Scientist: The target is a bacterial YgiT-type zinc finger domain-containing protein: MKCLHCRGEMARGFAPFHVDRSGCHIVLDTVPAWICGQCGEAYFEEREVDAIQDLIRSVEQNAKKLAATG

The starting minibinder is: SNNMTVSEKVDFVLLWLGAAQSNYEEAIAEGDEKKIKFYKKVVDAIKKFLEVVGDPKHPDFLERLEKAVDLIEEFIANKQ

Predicted structure:
Amino acid sequence: MKCLHCRGEMARGFAPFHVDRSGCHIVLDTVPAWICGQCGEAYFEEREVDAIQDLIRSVEQNAKKLAATG
Amino acid sequence: SNNMTVSEKVDFVLLWLGAAQSNYEEAIAEGDEKKIKFYKKVVDAIKKFLEVVGDPKHPDFLERLEKAVDLIEEFIANKQ
């Protein structure tokens, strides 16, 4: 796989992921990823992306429950 | 798209770019011409946005970002 940003060679490694959703900060420290050896960009495979999206959906649902407990 | 901020849209494109590239390469290897044509559109839109990702003042920044988001959302919806 080649980097879409700089065309550098990619290698397996780990990268952090973070996103802000529904008043939450979600941080994962070590997600399996392809790392560009030239520019350092991280690429996630579909397996990792699907897991991350499921996590985001769960956080959003539970944040709504917490807001409702008053 | 939906209620994402500009920063959330950038994060969304960066999250999905690897999966989009991998699916495009797989479609080529399988010879699935319908997938090749569509996945090329997705990858090309991401590449065009990446040309300006470091320059938020670029006049095309928001247009390229929105197009990449829209095509990625369609890509997600059209996956098996």
């Amino acid at each position: 796989m080649k980097c879409l940003h700089c065309r550098g060679e990619m290698a397996r490694g780990f990268a952090p992921f973070h996103v802000d959703r529904s008043g939450c900060h979600i941080v994962l420290d070590t997600v399996p990823a392809w790392i560009c050896g030239q520019c350092g960009e991280a690429y996630f495979e579909e397996r990792e992306v699907d897991a991350i999206q499921d996590l985001i959906r769960s956080v959003e649902q539970n944040a709504k429950k917490l807001a409702a407990t008053g | 798209s939906n209620n994402m901020t500009v920063s959330e849209k950038v994060d969304f494109v960066l999250l999905w770019l690897g999966a989009a590239q991998s699916n495009y390469e797989e479609a080529i290897a399988e010879g699935d011409e319908k997938k090749i044509k569509f996945y090329k559109k997705v990858v090309d839109a991401i590449k065009k946005f990446l040309e300006v990702v470091g320059d938020p003042k670029h006049p095309d920044f928001l247009e390229r970002l929105e197009k990449a988001v829209d095509l990625i959302e369609e890509f997600i919806a059209n996956k098996q």

Every structure and binding outcome here is computed rather than measured.

What does M4->Y do in the binder?

Colleague: It is predicted to weaken binding. Binder M4 sits in a loop with no steady hold on the target, and the tyrosine variant cannot be placed with confidence, so the contacts offer no explanation.

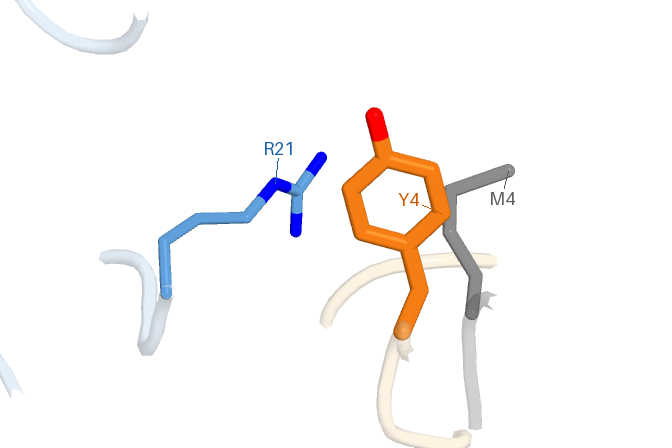
M4->Y is overlaid on the earlier pose near target R21, with the old side chain gray, the new one orange and target residues blue. Throughout, dashed lines are the polar contacts of just the one model drawn; only those that persist from model to model count as bonds in the text.

Scientist: How about G18->F together with K47->F?

Colleague: The pair is computed to be unfavorable. Binder G18, in helix 1, grazes target M1, Y43 and F44, while K47, in helix 2, rests against target L4. No reliable complex emerges with the phenylalanines. A ring may not fit where glycine sits so close to the target, but neither substitution is isolated.

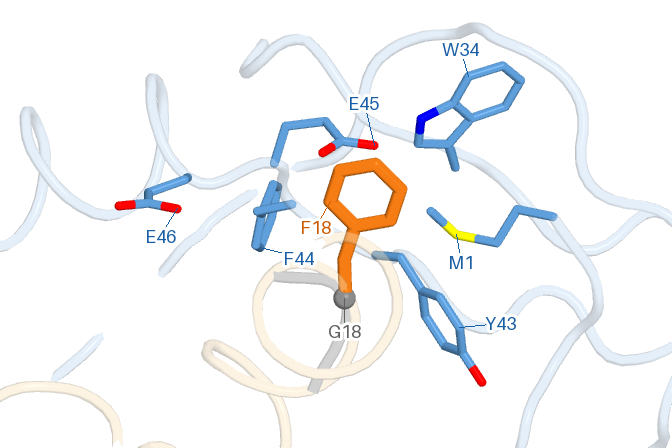
G18->F is overlaid on the earlier pose among target M1, W34, Y43 and F44.

Scientist: And W16->N?

Colleague: Predicted affinity falls. Binder W16, in helix 1, lies against V49 and Q53 on a target helix. With asparagine the binding arrangement is uncertain, probably because a small polar side chain cannot cover the surface that the broad ring does.

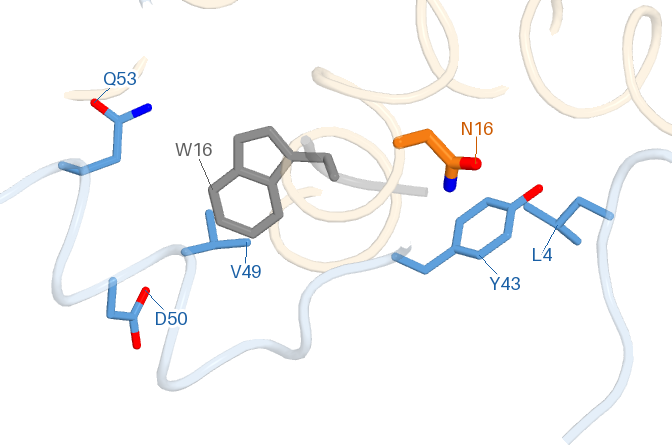
W16->N is shown with target V49, D50 and Q53.

Scientist: What happens with E25->R?

Colleague: It is predicted to be deleterious. Binder E25, in helix 1, only brushes target M1, and the arginine variant has no trustworthy placement. The charge reversal may matter, though so faint a contact cannot show why.

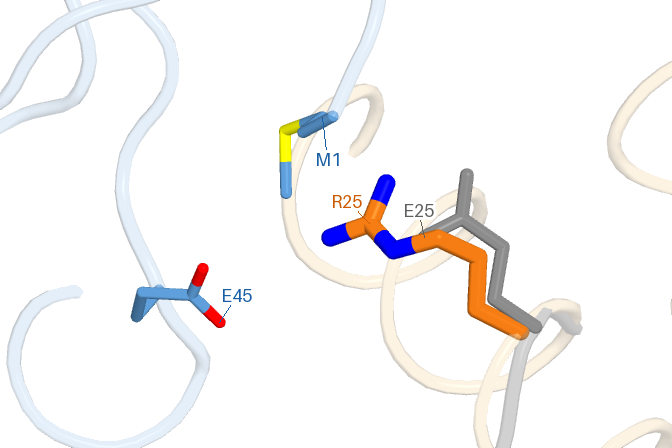
E25->R is overlaid on the earlier pose near target M1 and E45.

Scientist: What about A19->P?

Colleague: This is predicted to strengthen binding, and the variant replaces the starting design as the baseline. Binder A19, in helix 1, makes a backbone-to-backbone hydrogen bond with target F44 and touches target E46. Proline, which has no amide hydrogen, gives up that bond and nestles against target E45, E46 and V49. The ring's wider packing may outweigh the loss.

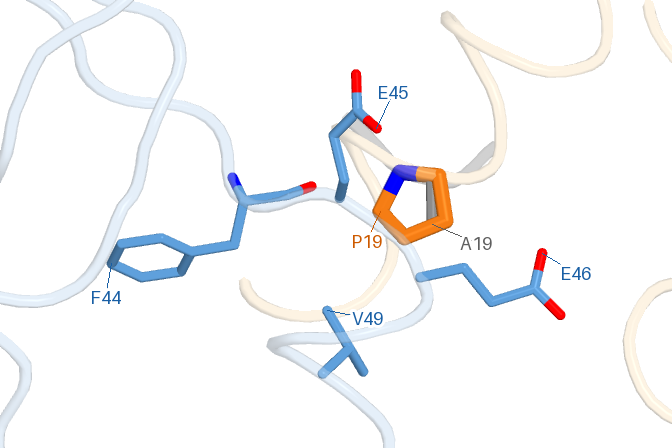
A19->P is shown with target F44, E45, E46 and V49.

Scientist: How does K79->V fare?

Colleague: Predicted affinity falls sharply. Binder K79, in a loop near the C-terminus, lies along target E46 and forms salt bridges with E46 and D50. The valine variant yields no dependable complex, plausibly because a short, uncharged side chain cannot pair with this acidic patch.

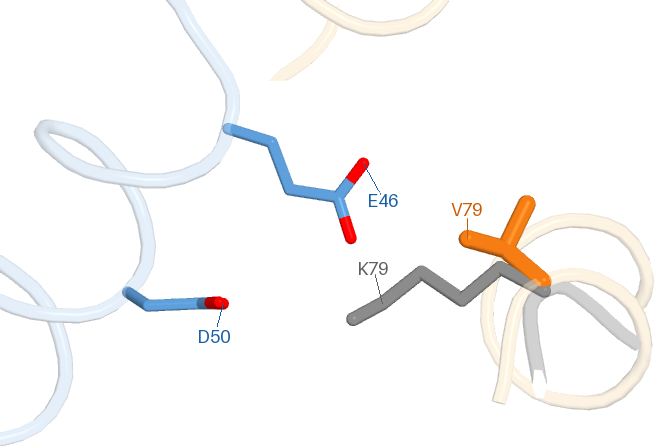
K79->V is overlaid on the earlier pose beside target E46 and D50.

Scientist: And N23->R with K79->R?

Colleague: Together they are computed to be favorable, and both join the baseline. In binder helix 1, the hydrogen bond from N23 to target E46 becomes a salt bridge from R23. R79 keeps the lysine's contacts with target E46 and D50. Better pairing with these acids may offset losses elsewhere, as binder Q21, E25 and K47 let go of target M1, K2 and L4, respectively. Neither arginine can be credited alone.

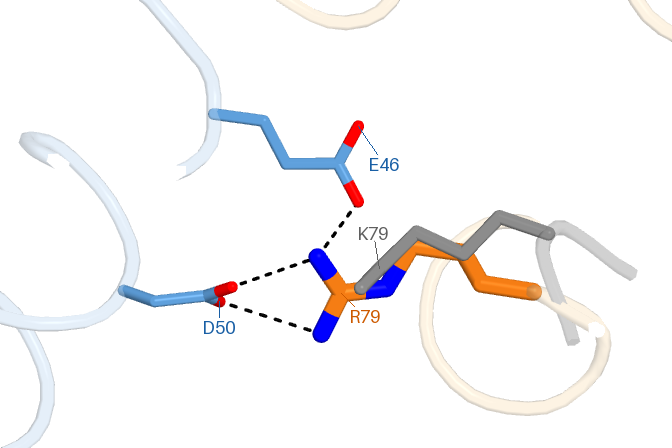
K79->R is shown with target E46 and D50.

Scientist: What does M4->A do?

Colleague: It is predicted to be neutral, so the baseline keeps M4. This binder loop residue now skims target R21, whereas alanine makes no lasting contact. Binder Q21, S22 and E25 gain contacts with target M1, E45 and K2, while binder E8 loses its salt bridge to target R21. The methionine seems to contribute little.

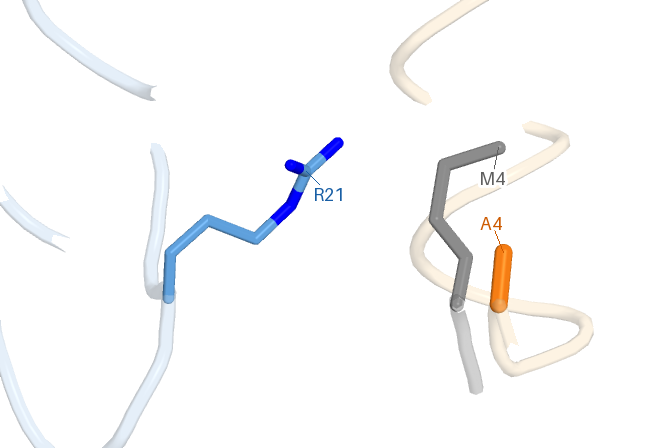
M4->A is shown near target R21.

Scientist: How about D11->Q with E25->K?

Colleague: They are predicted to weaken binding greatly. In helix 1, binder D11 touches target V19. Glutamine retains that, reaches target F17 and hydrogen-bonds to the backbone of target H18. Binder M4 and F12 also gain contacts, and neither residue at position 25 engages the target steadily. The contacts therefore don't explain the drop. Both substitutions remove negative charge, which may matter, but their effects cannot be separated.

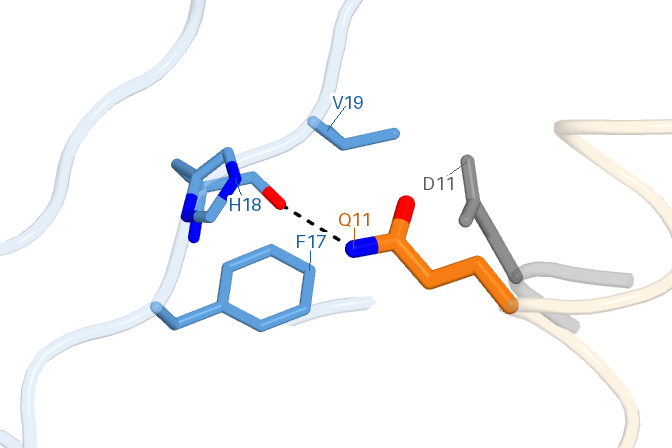
D11->Q is shown with target F17, H18 and V19.

Scientist: What comes of P19->A with P56->D?

Colleague: Predicted affinity is about unchanged, and the baseline stands. Binder A19 restores the backbone bond to target F44 but loses proline's contact with target V49. Binder position 56, in a loop, has no steady partner either way. Elsewhere, binder D11, Q21 and S22 pick up target R21, M1 and E45. Those gains might compensate, or proline's advantage may depend on its surroundings.

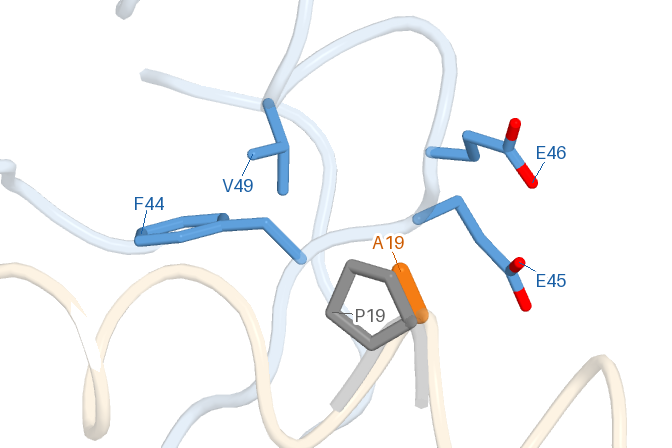
P19->A is shown with target F44, E45, E46 and V49.

Scientist: And L17->G?

Colleague: Predicted affinity rises, and G17 enters the baseline. Binder L17, in helix 1, leans on target L4, which glycine hardly reaches. Binder Q21 gains contact with target M1, and the salt bridge to target R21 passes from binder E8 to D11, with E8 now near the like-charged target E60. Glycine usually destabilizes helices, and the lost packing doesn't explain a gain. Removing bulk may let the helix settle differently.

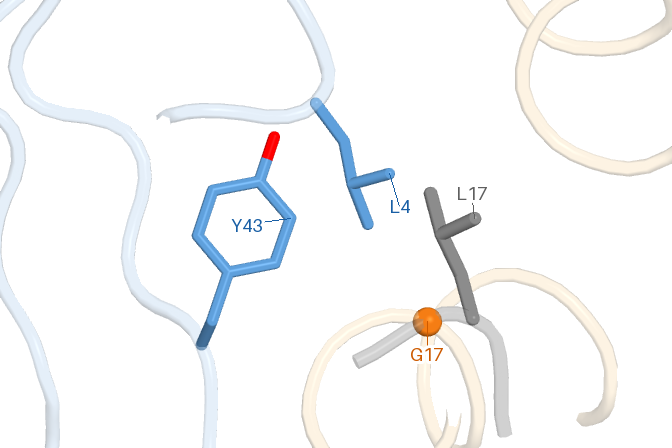
L17->G is shown with target L4 and Y43.

Scientist: What about D11->E?

Colleague: It is computed to make little difference, so D11 stays. The longer glutamate keeps the salt bridge to target R21 but loses contact with target V19, while binder E8 regains its own bridge to R21. Either acid appears to serve here.

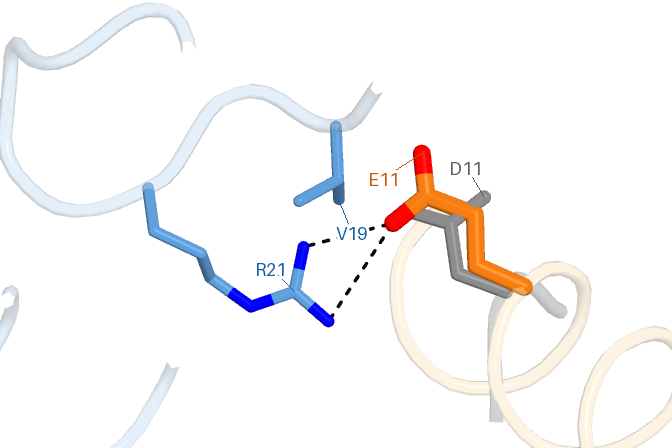
D11->E is shown with target V19 and R21.

Scientist: How does R79->Q fare?

Colleague: It is predicted to be strongly deleterious. Binder R79 forms salt bridges with target E46 and D50, whereas glutamine scarcely meets E46. The bridge from binder D11 to target R21 also disappears. Since polar glutamine and nonpolar valine both fare badly, positive charge is probably what this position needs.

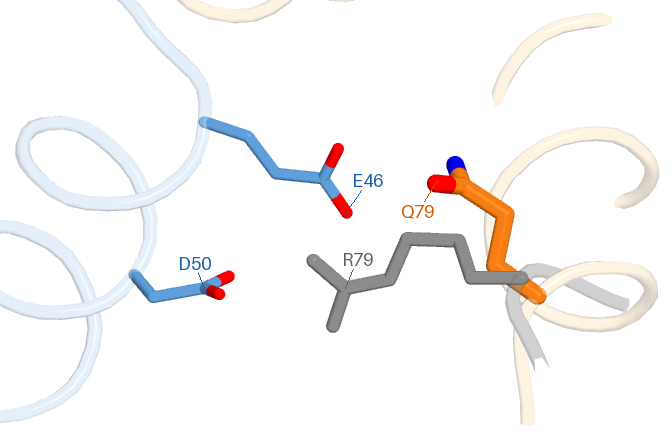
R79->Q is shown with target E46 and D50.

Scientist: And W16->N combined with P19->A?

Colleague: The combination is computed to be highly unfavorable. Binder N16 only grazes target V49 and Q53, which tryptophan covers. Binder A19 recovers the backbone bond to target F44 and still touches E46, but leaves V49. Both substitutions thus withdraw packing from the same target valine, a likely cause, although their shares are unknown.

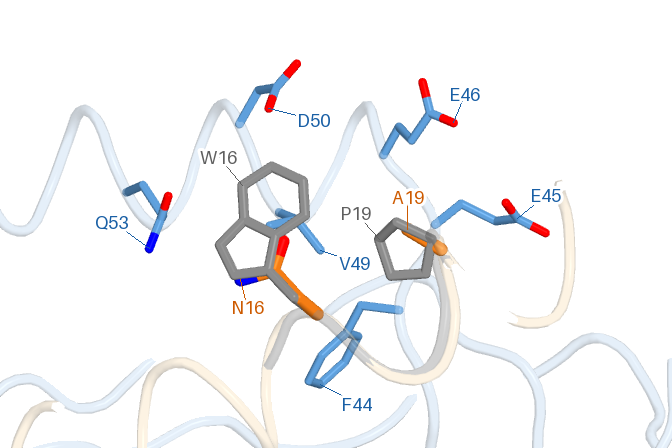
P19->A and W16->N are shown with target F44, E46, V49 and Q53.

Scientist: What does K47->V do?

Colleague: It is predicted to be beneficial and is carried into the baseline. Both side chains reach from binder helix 2 to target L4. In the variant, binder W16 adds a hydrogen bond to target Q53, and binder S22 meets target M1. A compact nonpolar side chain may suit the target's leucine better than a flexible, charged one. Phenylalanine here comes only alongside G18->F, so the size limit is unclear.

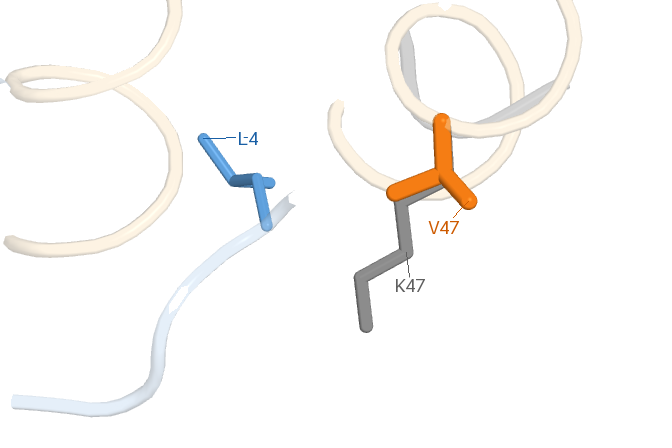
K47->V is shown with target L4.

Scientist: How about Q21->Y?

Colleague: That is predicted to weaken binding, so Q21 remains. This binder helix 1 glutamine sits against target M1 and L4. Tyrosine keeps both, adds target K2 and hydrogen-bonds to target R7. However, binder W16 and E25 lose their hydrogen bonds to target Q53 and the K2 backbone, and binder S22 parts from target M1. The larger ring may gain its contacts by displacing others.

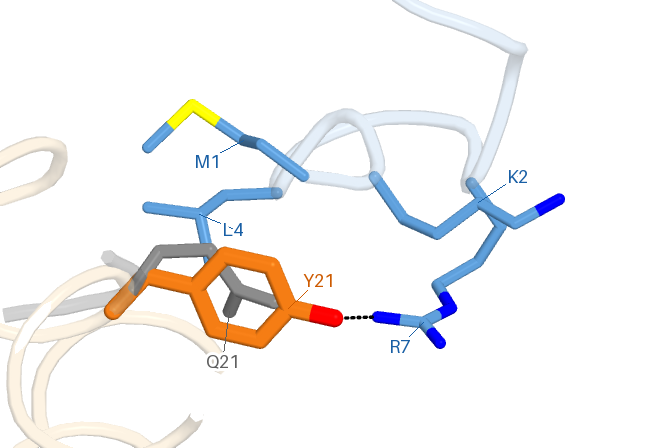
Q21->Y is shown with target M1, K2, L4 and R7.

Scientist: Which design is best overall?

Colleague: The one carrying L17->G, A19->P, N23->R, K47->V and K79->R. Its predicted binding is far better than the starting design's, and its interface is confidently modelled.

Its sequence is: SNNMTVSEKVDFVLLWGGPAQSRYEEAIAEGDEKKIKFYKKVVDAIVKFLEVVGDPKHPDFLERLEKAVDLIEEFIANRQ

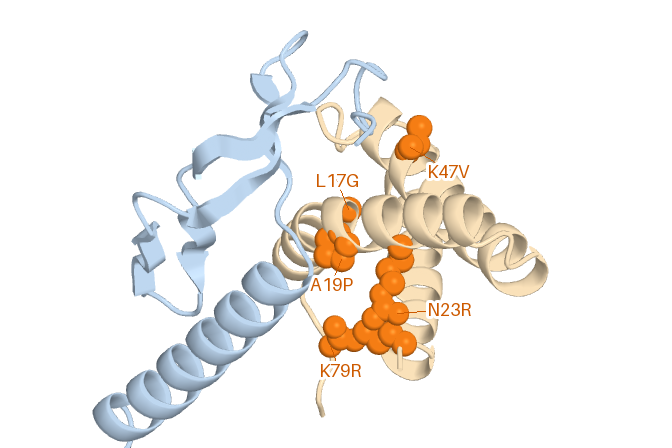
The final complex is shown with the target pale blue, the binder pale orange and side chains that differ from the start as orange spheres.

Scientist: So what does this target want from a binder?

Colleague: The predictions favor positive charge facing target E46 and D50: lysine or arginine at binder position 79, with R23 also pairing with E46 in the best design. They favor nonpolar cover around target V49 and Q53, supplied by binder L15, the large ring of W16 and, less consistently, P19. At binder position 11, either acid suits target R21.

Near the target's N-terminus, they favor modest size: glycine at binder position 17, valine at 47 and glutamine over tyrosine at 21, with binder E25 hydrogen-bonding to the backbone of target K2.

They argue against an uncharged residue at binder position 79, a small polar one at 16, arginine at 25 and tyrosine at 4 or 21. They also disfavor the paired phenylalanines at 18 and 47, and D11->Q with E25->K. Extra contacts at one position do not guarantee higher predicted affinity, so each substitution is best judged across the whole interface.